Interviewer: What is the target?

Designer: A transcriptional regulator from Actinomycetes, possibly just one domain of it. The site combines an exposed loop, a short strand and nearby helices.

Interviewer: The target sequence is MTIKEHTRFRDIKPYFTPESLDDLKGPYTGEITVSHSVLWIGNGKVDLSQDGGVQLAYQALLAEGTPLDQTDGLNKKRLIEVWPHLRLDPRVTQLWESKFPELPRRAEWTRTKKNNVA

The starting binder, a nanobody, is QVQLQESGGGLVQAGGSLRLSCAVSGSPVSDLGMGWYRQAPGKQREFVASIYFGGYTNYRDSVKGRFTISRDNAKNTVYLQMNSLKPEDTAVYYCNAVLLSRGGFKLKPEYWGQGTQVTVSS

Structure prediction before any mutation:
Amino acid sequence: MTIKEHTRFRDIKPYFTPESLDDLKGPYTGEITVSHSVLWIGNGKVDLSQDGGVQLAYQALLAEGTPLDQTDGLNKKRLIEVWPHLRLDPRVTQLWESKFPELPRRAEWTRTKKNNVA
Amino acid sequence: QVQLQESGGGLVQAGGSLRLSCAVSGSPVSDLGMGWYRQAPGKQREFVASIYFGGYTNYRDSVKGRFTISRDNAKNTVYLQMNSLKPEDTAVYYCNAVLLSRGGFKLKPEYWGQGTQVTVSS
Repeated sequence: MTIKEHTRFRDIKPYFTPESLDDLKGPYTGEITVSHSVLWIGNGKVDLSQDGGVQLAYQALLAEGTPLDQTDGLNKKRLIEVWPHLRLDPRVTQLWESKFPELPRRAEWTRTKKNNVA
Repeated sequence: QVQLQESGGGLVQAGGSLRLSCAVSGSPVSDLGMGWYRQAPGKQREFVASIYFGGYTNYRDSVKGRFTISRDNAKNTVYLQMNSLKPEDTAVYYCNAVLLSRGGFKLKPEYWGQGTQVTVSS
């Protein structure tokens, strides 16, 4: 069996986390600026007072951000609140939930895959 | 295949209004991130406005409060309402669309219209 048969881009793409959710220094609400390398839209400004803005910025920071991008843009309280509503790659979900028990569990697929015959 | 067609441009006096339309075919507008960009002669194309997830909108600072982007899913069309027009708003306006993806991949513009001319006279 070769690992290449199960390798997909998302399986090898590096995903990052901070060391602790307490490292997150972003604002709870209001306007933020996100690096263009993380978020493609316009001037990179996102309004976190709108649900769509939070979803856009947070999904981008979680999937594309370095630890510095994440600590500058994410807020711990806001992240915990919105976590169940974010549309994330399963690898991102698994990485963050395994590291940060404060996050609500949202992925039952992990238990289902463990129950399958190896 | 997504195709975009702008319309509604023209000549208008300063202080006037225009409404641009971007008719979309090949995909529901609800599946797209939609935006307007503009380019004046000898200048780089610049962002004007966008509409995204659940009606989330963003604007270039210089047009905020004067321009409004909106979406009509039934007509599969995106609009740019331009009020209080100034001579510096003179440009070719382009509609742009990006297919939304799952899993947090970076989004980038994939589709552009041919542009519509807006000329604001003093």

How do they meet?

Designer: Numbering each chain sequentially, with no antibody scheme, the binder's CDR2 loop lies against the target between Ile41 and Leu56, flanked by framework contacts. All structures here are computed, and every binding change reflects a model's assessment of the interface rather than a measurement. Each design edits the parent sequence, the best binder so far.

Interviewer: Is the binder predicted to be weaker or stronger with p.Lys106Arg?

Designer: Stronger. The CDR3 lysine only grazes target Glu64, whereas the arginine hydrogen-bonds to it through its own backbone. Arginine keeps the positive charge and offers a broader bonding group, which may help seat the loop beside this acid. The edit enters the parent sequence.

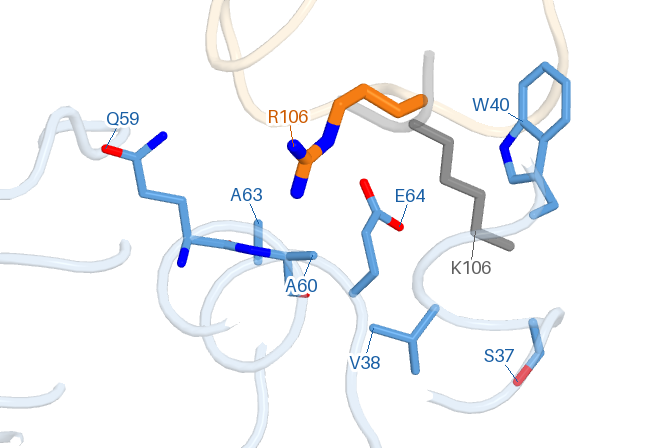
The p.Lys106Arg edit near target Trp40, Ala63 and Glu64, with the old side chain gray, the new orange and target residues blue. Only one of the repeated predictions is pictured each time, with dashes for its possible hydrogen bonds; the discussion ignores those that don't recur across predictions.

Interviewer: True or false: p.Phe53Pro with p.Glu110Asp would outperform the parent sequence.

Designer: False, it is predicted to underperform. In CDR2, proline gives up Phe53's contact with target Gln55, while Asp110 in CDR3 merely brushes target Trp40. The binder shifts, and new contacts from its Tyr52 and Arg106 apparently don't compensate. Either edit could be responsible.

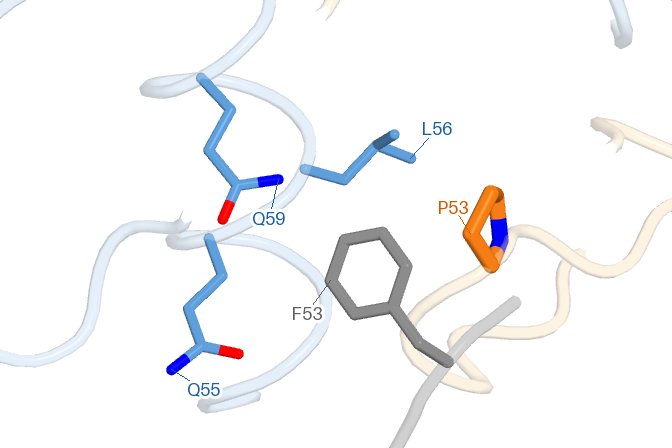
The p.Phe53Pro edit beside target Gln55, Leu56 and Gln59.

Interviewer: Do p.Gly54Pro, p.Asn96Ala and p.Phe105Val together give a predicted gain in affinity?

Designer: No, a large loss, and the binder can't be placed reliably. Gly54 in CDR2 and Asn96 in CDR3 have no lasting target contact in the parent sequence, and CDR3's Phe105 only skims target Lys13 and Glu64. The contacts don't explain the drop.

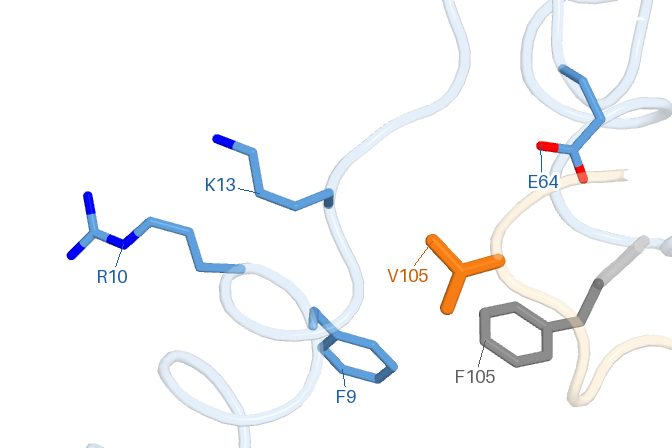
The p.Phe105Val edit near target Phe9, Arg10, Lys13 and Glu64.

Interviewer: Is binding expected to be better with p.Phe53Trp and p.Lys108Gly?

Designer: No, worse. The larger ring at 53 trades target Gln55 for Gln59 and Arg87, while glycine removes the CDR3 side chain resting on target Trp40. The binder moves, its Tyr52 gaining a hydrogen bond and its Tyr56 leaving target Gln50. Uncovering the tryptophan may be costly, but neither edit is isolated.

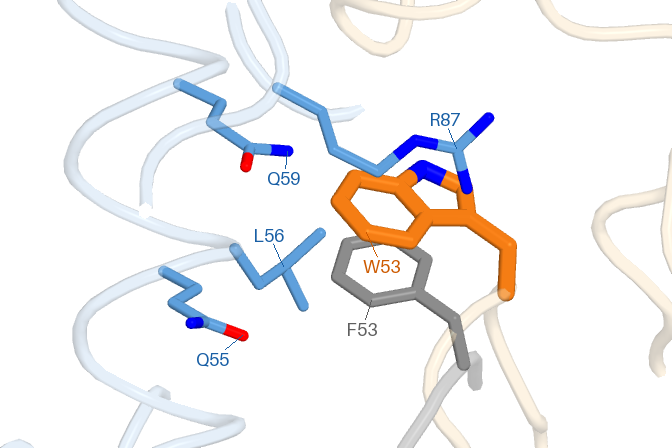
The p.Phe53Trp edit among target Gln55, Leu56, Gln59 and Arg87.

Interviewer: Which way does predicted binding move with p.Gly54Pro, p.Leu99Arg and p.Phe105Val?

Designer: Downward, with no dependable binding position. Leu99 in CDR3 has no stable target contact to lose, and the other two contribute little directly. A change in loop shape is possible, though the contacts can't establish it.

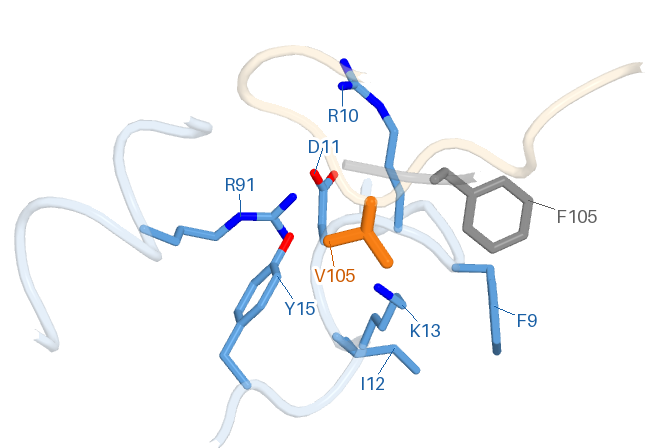
The p.Phe105Val edit laid onto the parent sequence's pose, near target Arg10, Lys13 and Tyr15.

Interviewer: What verdict would you give p.Thr57Pro, p.Phe105Tyr and p.Arg106Leu?

Designer: Very unfavourable: predicted binding falls sharply and the arrangement becomes uncertain. Leucine removes the positive charge beside target Glu64, and tyrosine adds a hydroxyl to a ring that hardly touches the target. Thr57 makes no regular contact, but proline could distort CDR2 there. The causes can't be separated.

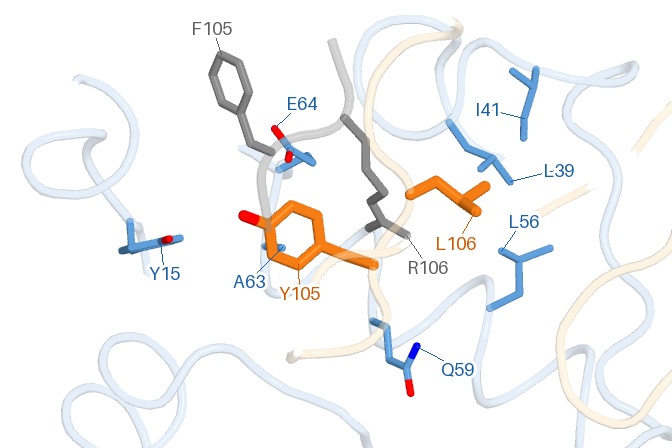
The p.Phe105Tyr and p.Arg106Leu edits laid onto the parent sequence's pose, near target Tyr15, Leu39 and Glu64.

Interviewer: Weaker or stronger with p.Tyr59Glu and p.Arg106Asp?

Designer: Weaker, in the prediction. CDR2 position 59 loses its faint contact with target Asn43. As the binder shifts, Asp106 leaves target Glu64 and just reaches Phe9 and Arg10. Repulsion between the two acids is a plausible contributor.

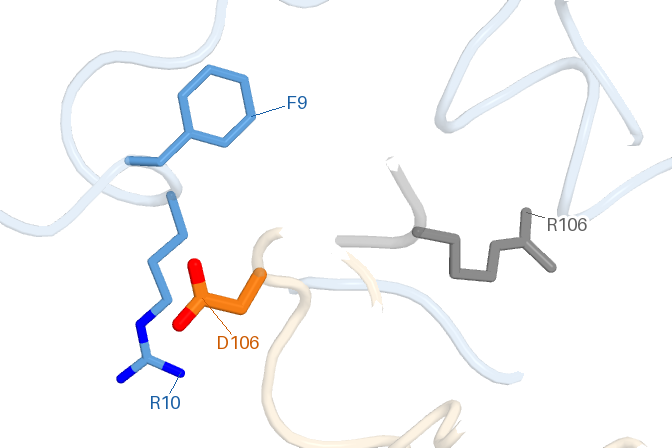
The p.Arg106Asp edit near target Phe9 and Arg10, with the old binder laid onto the new pose.

Interviewer: True or false: p.Phe53Tyr with p.Leu107Phe would beat the parent sequence.

Designer: False, they are predicted to roughly tie. Tyr53 keeps target Gln55, adds Arg87 and hydrogen-bonds to Gln59. In CDR3, Phe107 reaches target Phe9, where leucine had no firm contact. Extra contacts need not bring a gain, and the parent sequence stays.

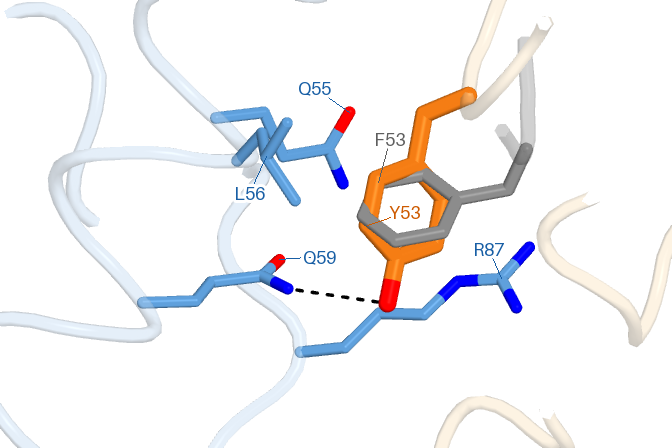
The p.Phe53Tyr edit beside target Gln55, Gln59 and Arg87.

Interviewer: Is p.Tyr56Asn a gain-of-affinity edit?

Designer: No, predicted affinity drops steeply, and no convincing complex forms. This CDR2 tyrosine lies against target Val46, Gln50, Gly52, Gly53 and Leu56, and hydrogen-bonds to the backbone of Asp47. Glycines leave room for a flat ring to approach a helix closely. Asparagine is probably too small to cover that surface and reach the same bond.

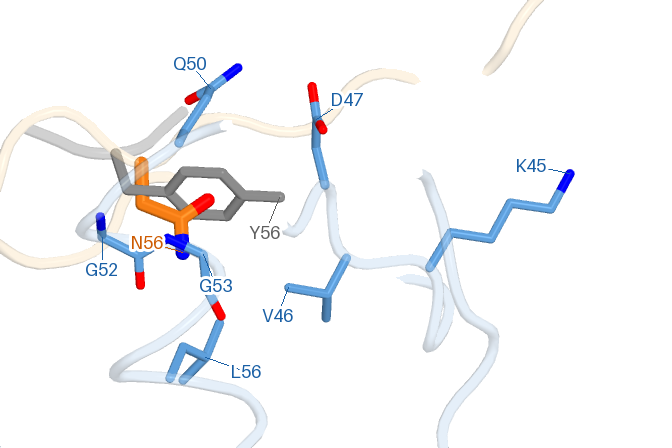
The p.Tyr56Asn edit near target Val46, Asp47, Gly52 and Gly53.

Interviewer: Does the binder do better with p.Tyr52Gln and p.Leu100Ile?

Designer: No, it is predicted to bind far worse, with no trustworthy placement. Tyr52 in CDR2 rests on target Ile41 and Leu56, and Leu100 in CDR3 grazes Ile41. Polar glutamine may suit that greasy patch poorly, or the branched isoleucine may disturb its loop.

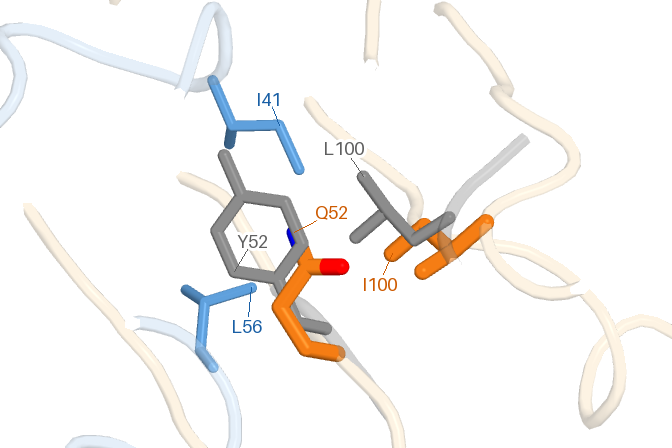
The p.Tyr52Gln and p.Leu100Ile edits beside target Ile41 and Leu56.

Interviewer: What direction does binding take with p.Tyr52Ala?

Designer: No real change is predicted. Alanine keeps target Leu56 but loses Ile41, the binder shifts, and its Arg106 loses the bond to target Glu64. The ring therefore looks dispensable here, so its removal alone is unlikely to explain the previous design. The parent sequence keeps tyrosine.

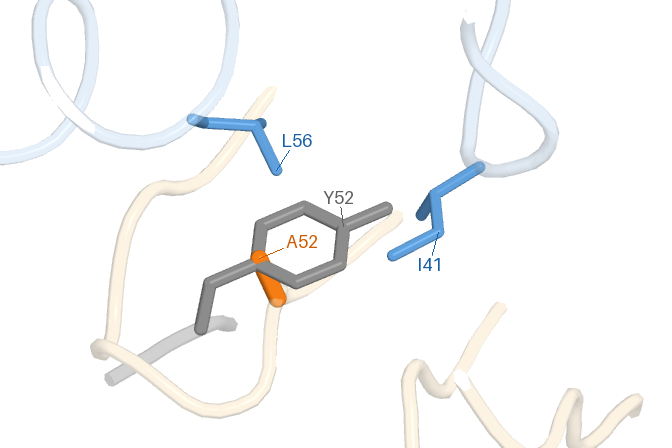
The p.Tyr52Ala edit beside target Ile41 and Leu56.

Interviewer: Your verdict on p.Tyr56Asp, p.Gly104Asp and p.Phe105Leu?

Designer: Strongly unfavourable, with much lower predicted binding and an unresolved position. Aspartate removes Tyr56's ring and puts negative charge near target Asp47. CDR3's Gly104, which skims target Lys13, Glu64 and Asp89, also turns acidic, while Phe105 has only light contacts to lose. Given the asparagine result, losing Tyr56 could be enough.

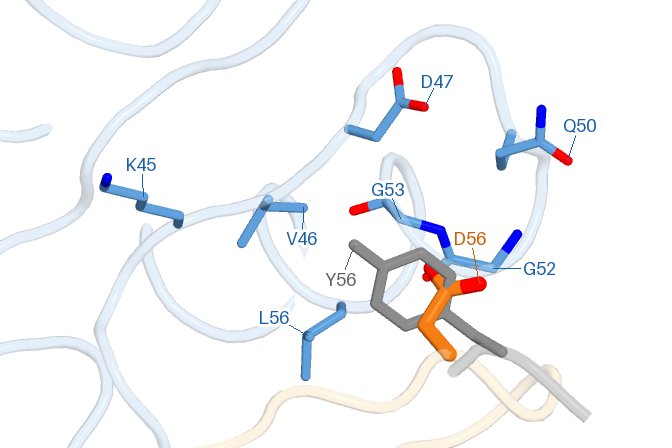
The p.Tyr56Asp edit near target Val46, Asp47, Gly52 and Gly53.

Interviewer: Weaker or stronger with p.Arg102Pro and p.Pro109Tyr?

Designer: Predicted stronger. Neither CDR3 position holds the target in the parent sequence, and afterwards Pro102 only brushes target Arg87. Elsewhere, binder Phe53 gains target Leu56, and binder Arg106 swaps its backbone bond to target Glu64 for a hydrogen bond to Tyr15. Relocating a proline may reshape the loop usefully. Both edits carry forward.

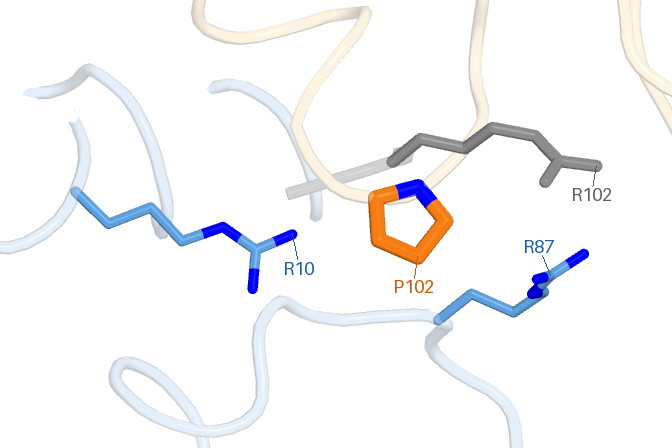
The p.Arg102Pro edit near target Arg10 and Arg87.

Interviewer: True or false: p.Gly33Pro with p.Phe105Val would outperform this parent sequence.

Designer: False, it is expected to underperform. Pro33 in CDR1 gains contact with target Ile41. Phe105 now lies against target Leu39, Ala60 and Glu64; valine instead meets Ala63 and Glu64 and bonds through its backbone to Trp40. The binder shifts, bringing its Leu107 onto target Trp40 but pulling its Val98 off, and its Phe53 leaves target Gln55 and Leu56. Those losses may outweigh the gains.

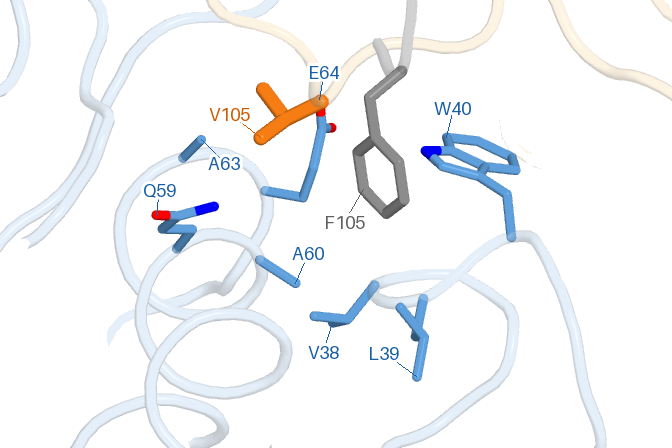
The p.Phe105Val edit among target Leu39, Trp40, Ala63 and Glu64.

Interviewer: Do p.Tyr52Phe, p.Tyr56Gly and p.Arg106Met raise affinity?

Designer: No, they greatly reduce predicted affinity and leave the docking in doubt. Position 52 loses only a hydroxyl, but glycine strips away Tyr56's whole side chain. Methionine cannot reproduce Arg106's current salt bridge to target Glu64 or its hydrogen bonds to Tyr15 and the backbones of Lys13 and Ala63. Two likely anchors go together.

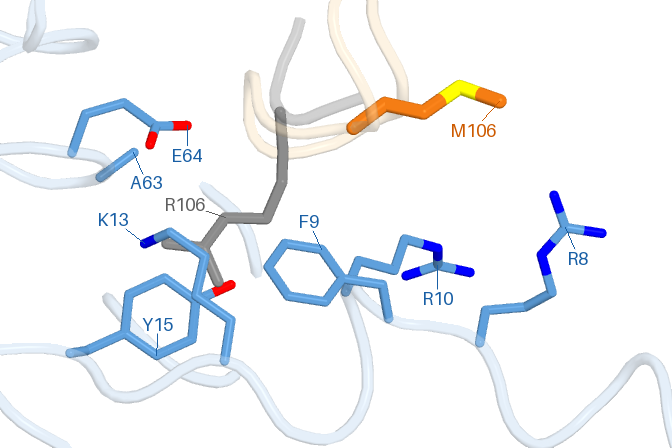
The p.Arg106Met edit near target Lys13, Tyr15, Ala63 and Glu64.

Interviewer: Is binding better with p.Gly33Pro and p.Leu100Asp?

Designer: Yes, better, as modelled. Neither position has a lasting contact beforehand. Pro33 now grazes target Ile41, and Asp100 sits near target Glu64, a like-charge pairing that wouldn't help by itself. The benefit may come from repositioning: binder Tyr52 bonds to the backbone of target Ile41, and binder Lys108 forms a salt bridge with Glu64, although contacts with target Leu39, Asp47 and Gln55 are lost. Both edits are kept.

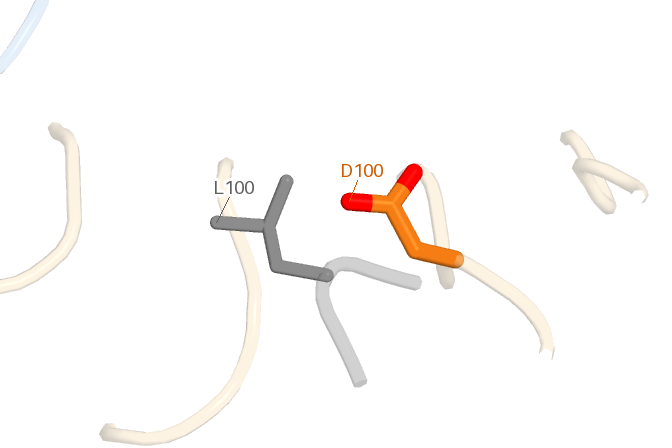
The p.Leu100Asp edit, with the old binder laid onto the new pose and no target residue close enough to draw.

Interviewer: Which way does binding go with p.Phe53Pro, p.Gly54Pro and p.Phe105Val?

Designer: Upward, by prediction. By now Phe53 only skims target Arg87, and Phe105 target Ile12. None of the new residues holds a steady contact, and binder Tyr56 loses target Gln50, so contacts don't explain the gain. The prolines might stiffen CDR2. Each edit appeared in an earlier losing design, suggesting that context matters. All three join the parent sequence.

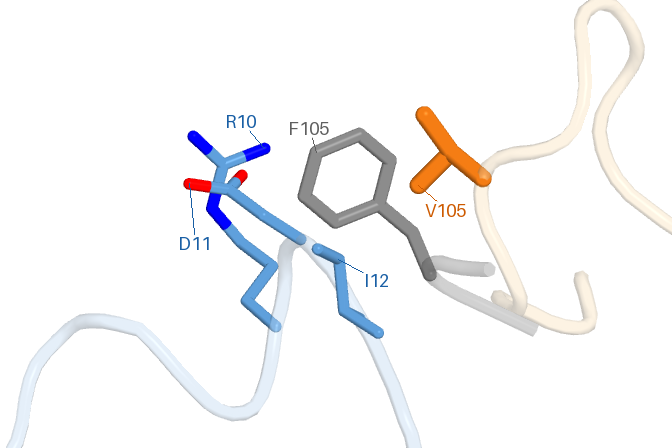
The p.Phe105Val edit near target Arg10, Asp11 and Ile12.

Interviewer: What verdict for p.Tyr52Lys, p.Tyr56Asn and p.Gly104His?

Designer: Highly unfavourable: predicted binding plunges and the binder docks differently. Lys52 abandons target Leu39, Ile41 and Leu56 for salt bridges with Asp69 and Asp72. Asn56 retains none of the tyrosine's contacts, and His104 loses glycine's backbone bond to target Arg91. The new charge pairs apparently can't replace the original site.

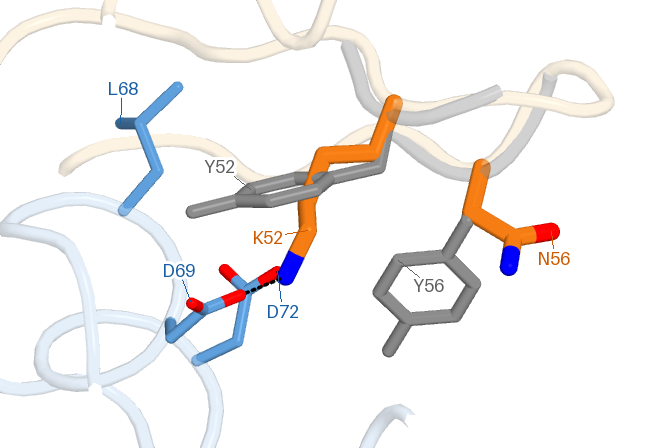
The p.Tyr52Lys and p.Tyr56Asn edits with target Leu68, Asp69 and Asp72, the old binder laid onto the new pose.

Interviewer: Weaker or stronger with p.Pro33Gly, p.Arg106Lys and p.Leu107Pro?

Designer: Much weaker, in the model. Lys106 only brushes target Trp40, losing arginine's salt bridge to Glu64 and its bonds to the backbones of Lys13, Pro14 and Ala63. Positions 33 and 107 lose light contacts with target Ile41 and Arg10. The shifted binder regains target Gln50 but loses contacts along Leu39, Ile41 and Gly42. This fits the earlier preference for arginine over lysine, though the other edits may contribute.

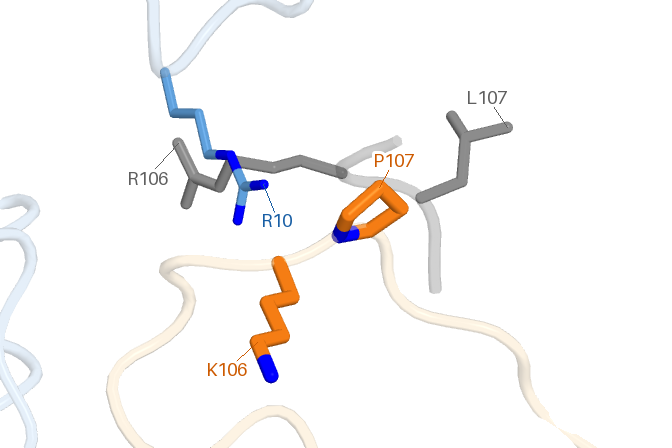
The p.Arg106Lys and p.Leu107Pro edits near target Arg10, with the old binder laid onto the new pose.

Interviewer: Which design is best overall?

Designer: The one combining p.Gly33Pro, p.Phe53Pro, p.Gly54Pro, p.Leu100Asp, p.Arg102Pro, p.Phe105Val, p.Lys106Arg and p.Pro109Tyr. It is predicted to bind far better than the start, with a confidently modelled interface.

Its sequence is QVQLQESGGGLVQAGGSLRLSCAVSGSPVSDLPMGWYRQAPGKQREFVASIYPPGYTNYRDSVKGRFTISRDNAKNTVYLQMNSLKPEDTAVYYCNAVLDSPGGVRLKYEYWGQGTQVTVSS

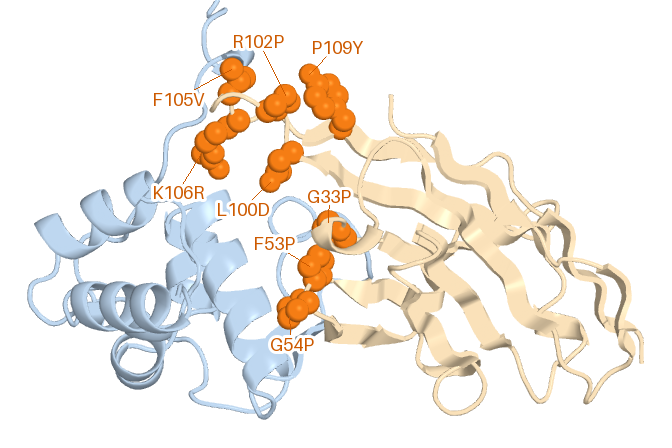
The whole final complex, with the target pale blue, the binder pale orange and side chains that differ from the start as orange spheres.

Interviewer: What does this target want from a binder?

Designer: The predictions favor tyrosine at binder position 56, its ring over target Gly52 and Gly53 and a hydrogen bond reaching the Asp47 backbone. They also favor arginine at 106, pairing with target Glu64 and bonding to nearby backbone.

Between these, the target's exposed Trp40 and Ile41 take nonpolar packing. Binder Val98 meets both, Asn96 and Tyr52 meet Ile41, and Lys108 and Glu110 lie against Trp40, with Lys108 also pairing with Glu64. Binder Tyr37, Phe47 and Asn58 hold the target from Gly42 to Lys45, and Gly104 bonds to target Arg91. Position 52 tolerates alanine in an earlier parent sequence, while the prolines may help through loop shape, in the right combination.

The predictions argue against shrinking Tyr56, replacing Arg106 even with lysine, or adding bulk simply to collect contacts. With less certainty, they also discourage glutamine or lysine at 52 and removing Lys108's side chain.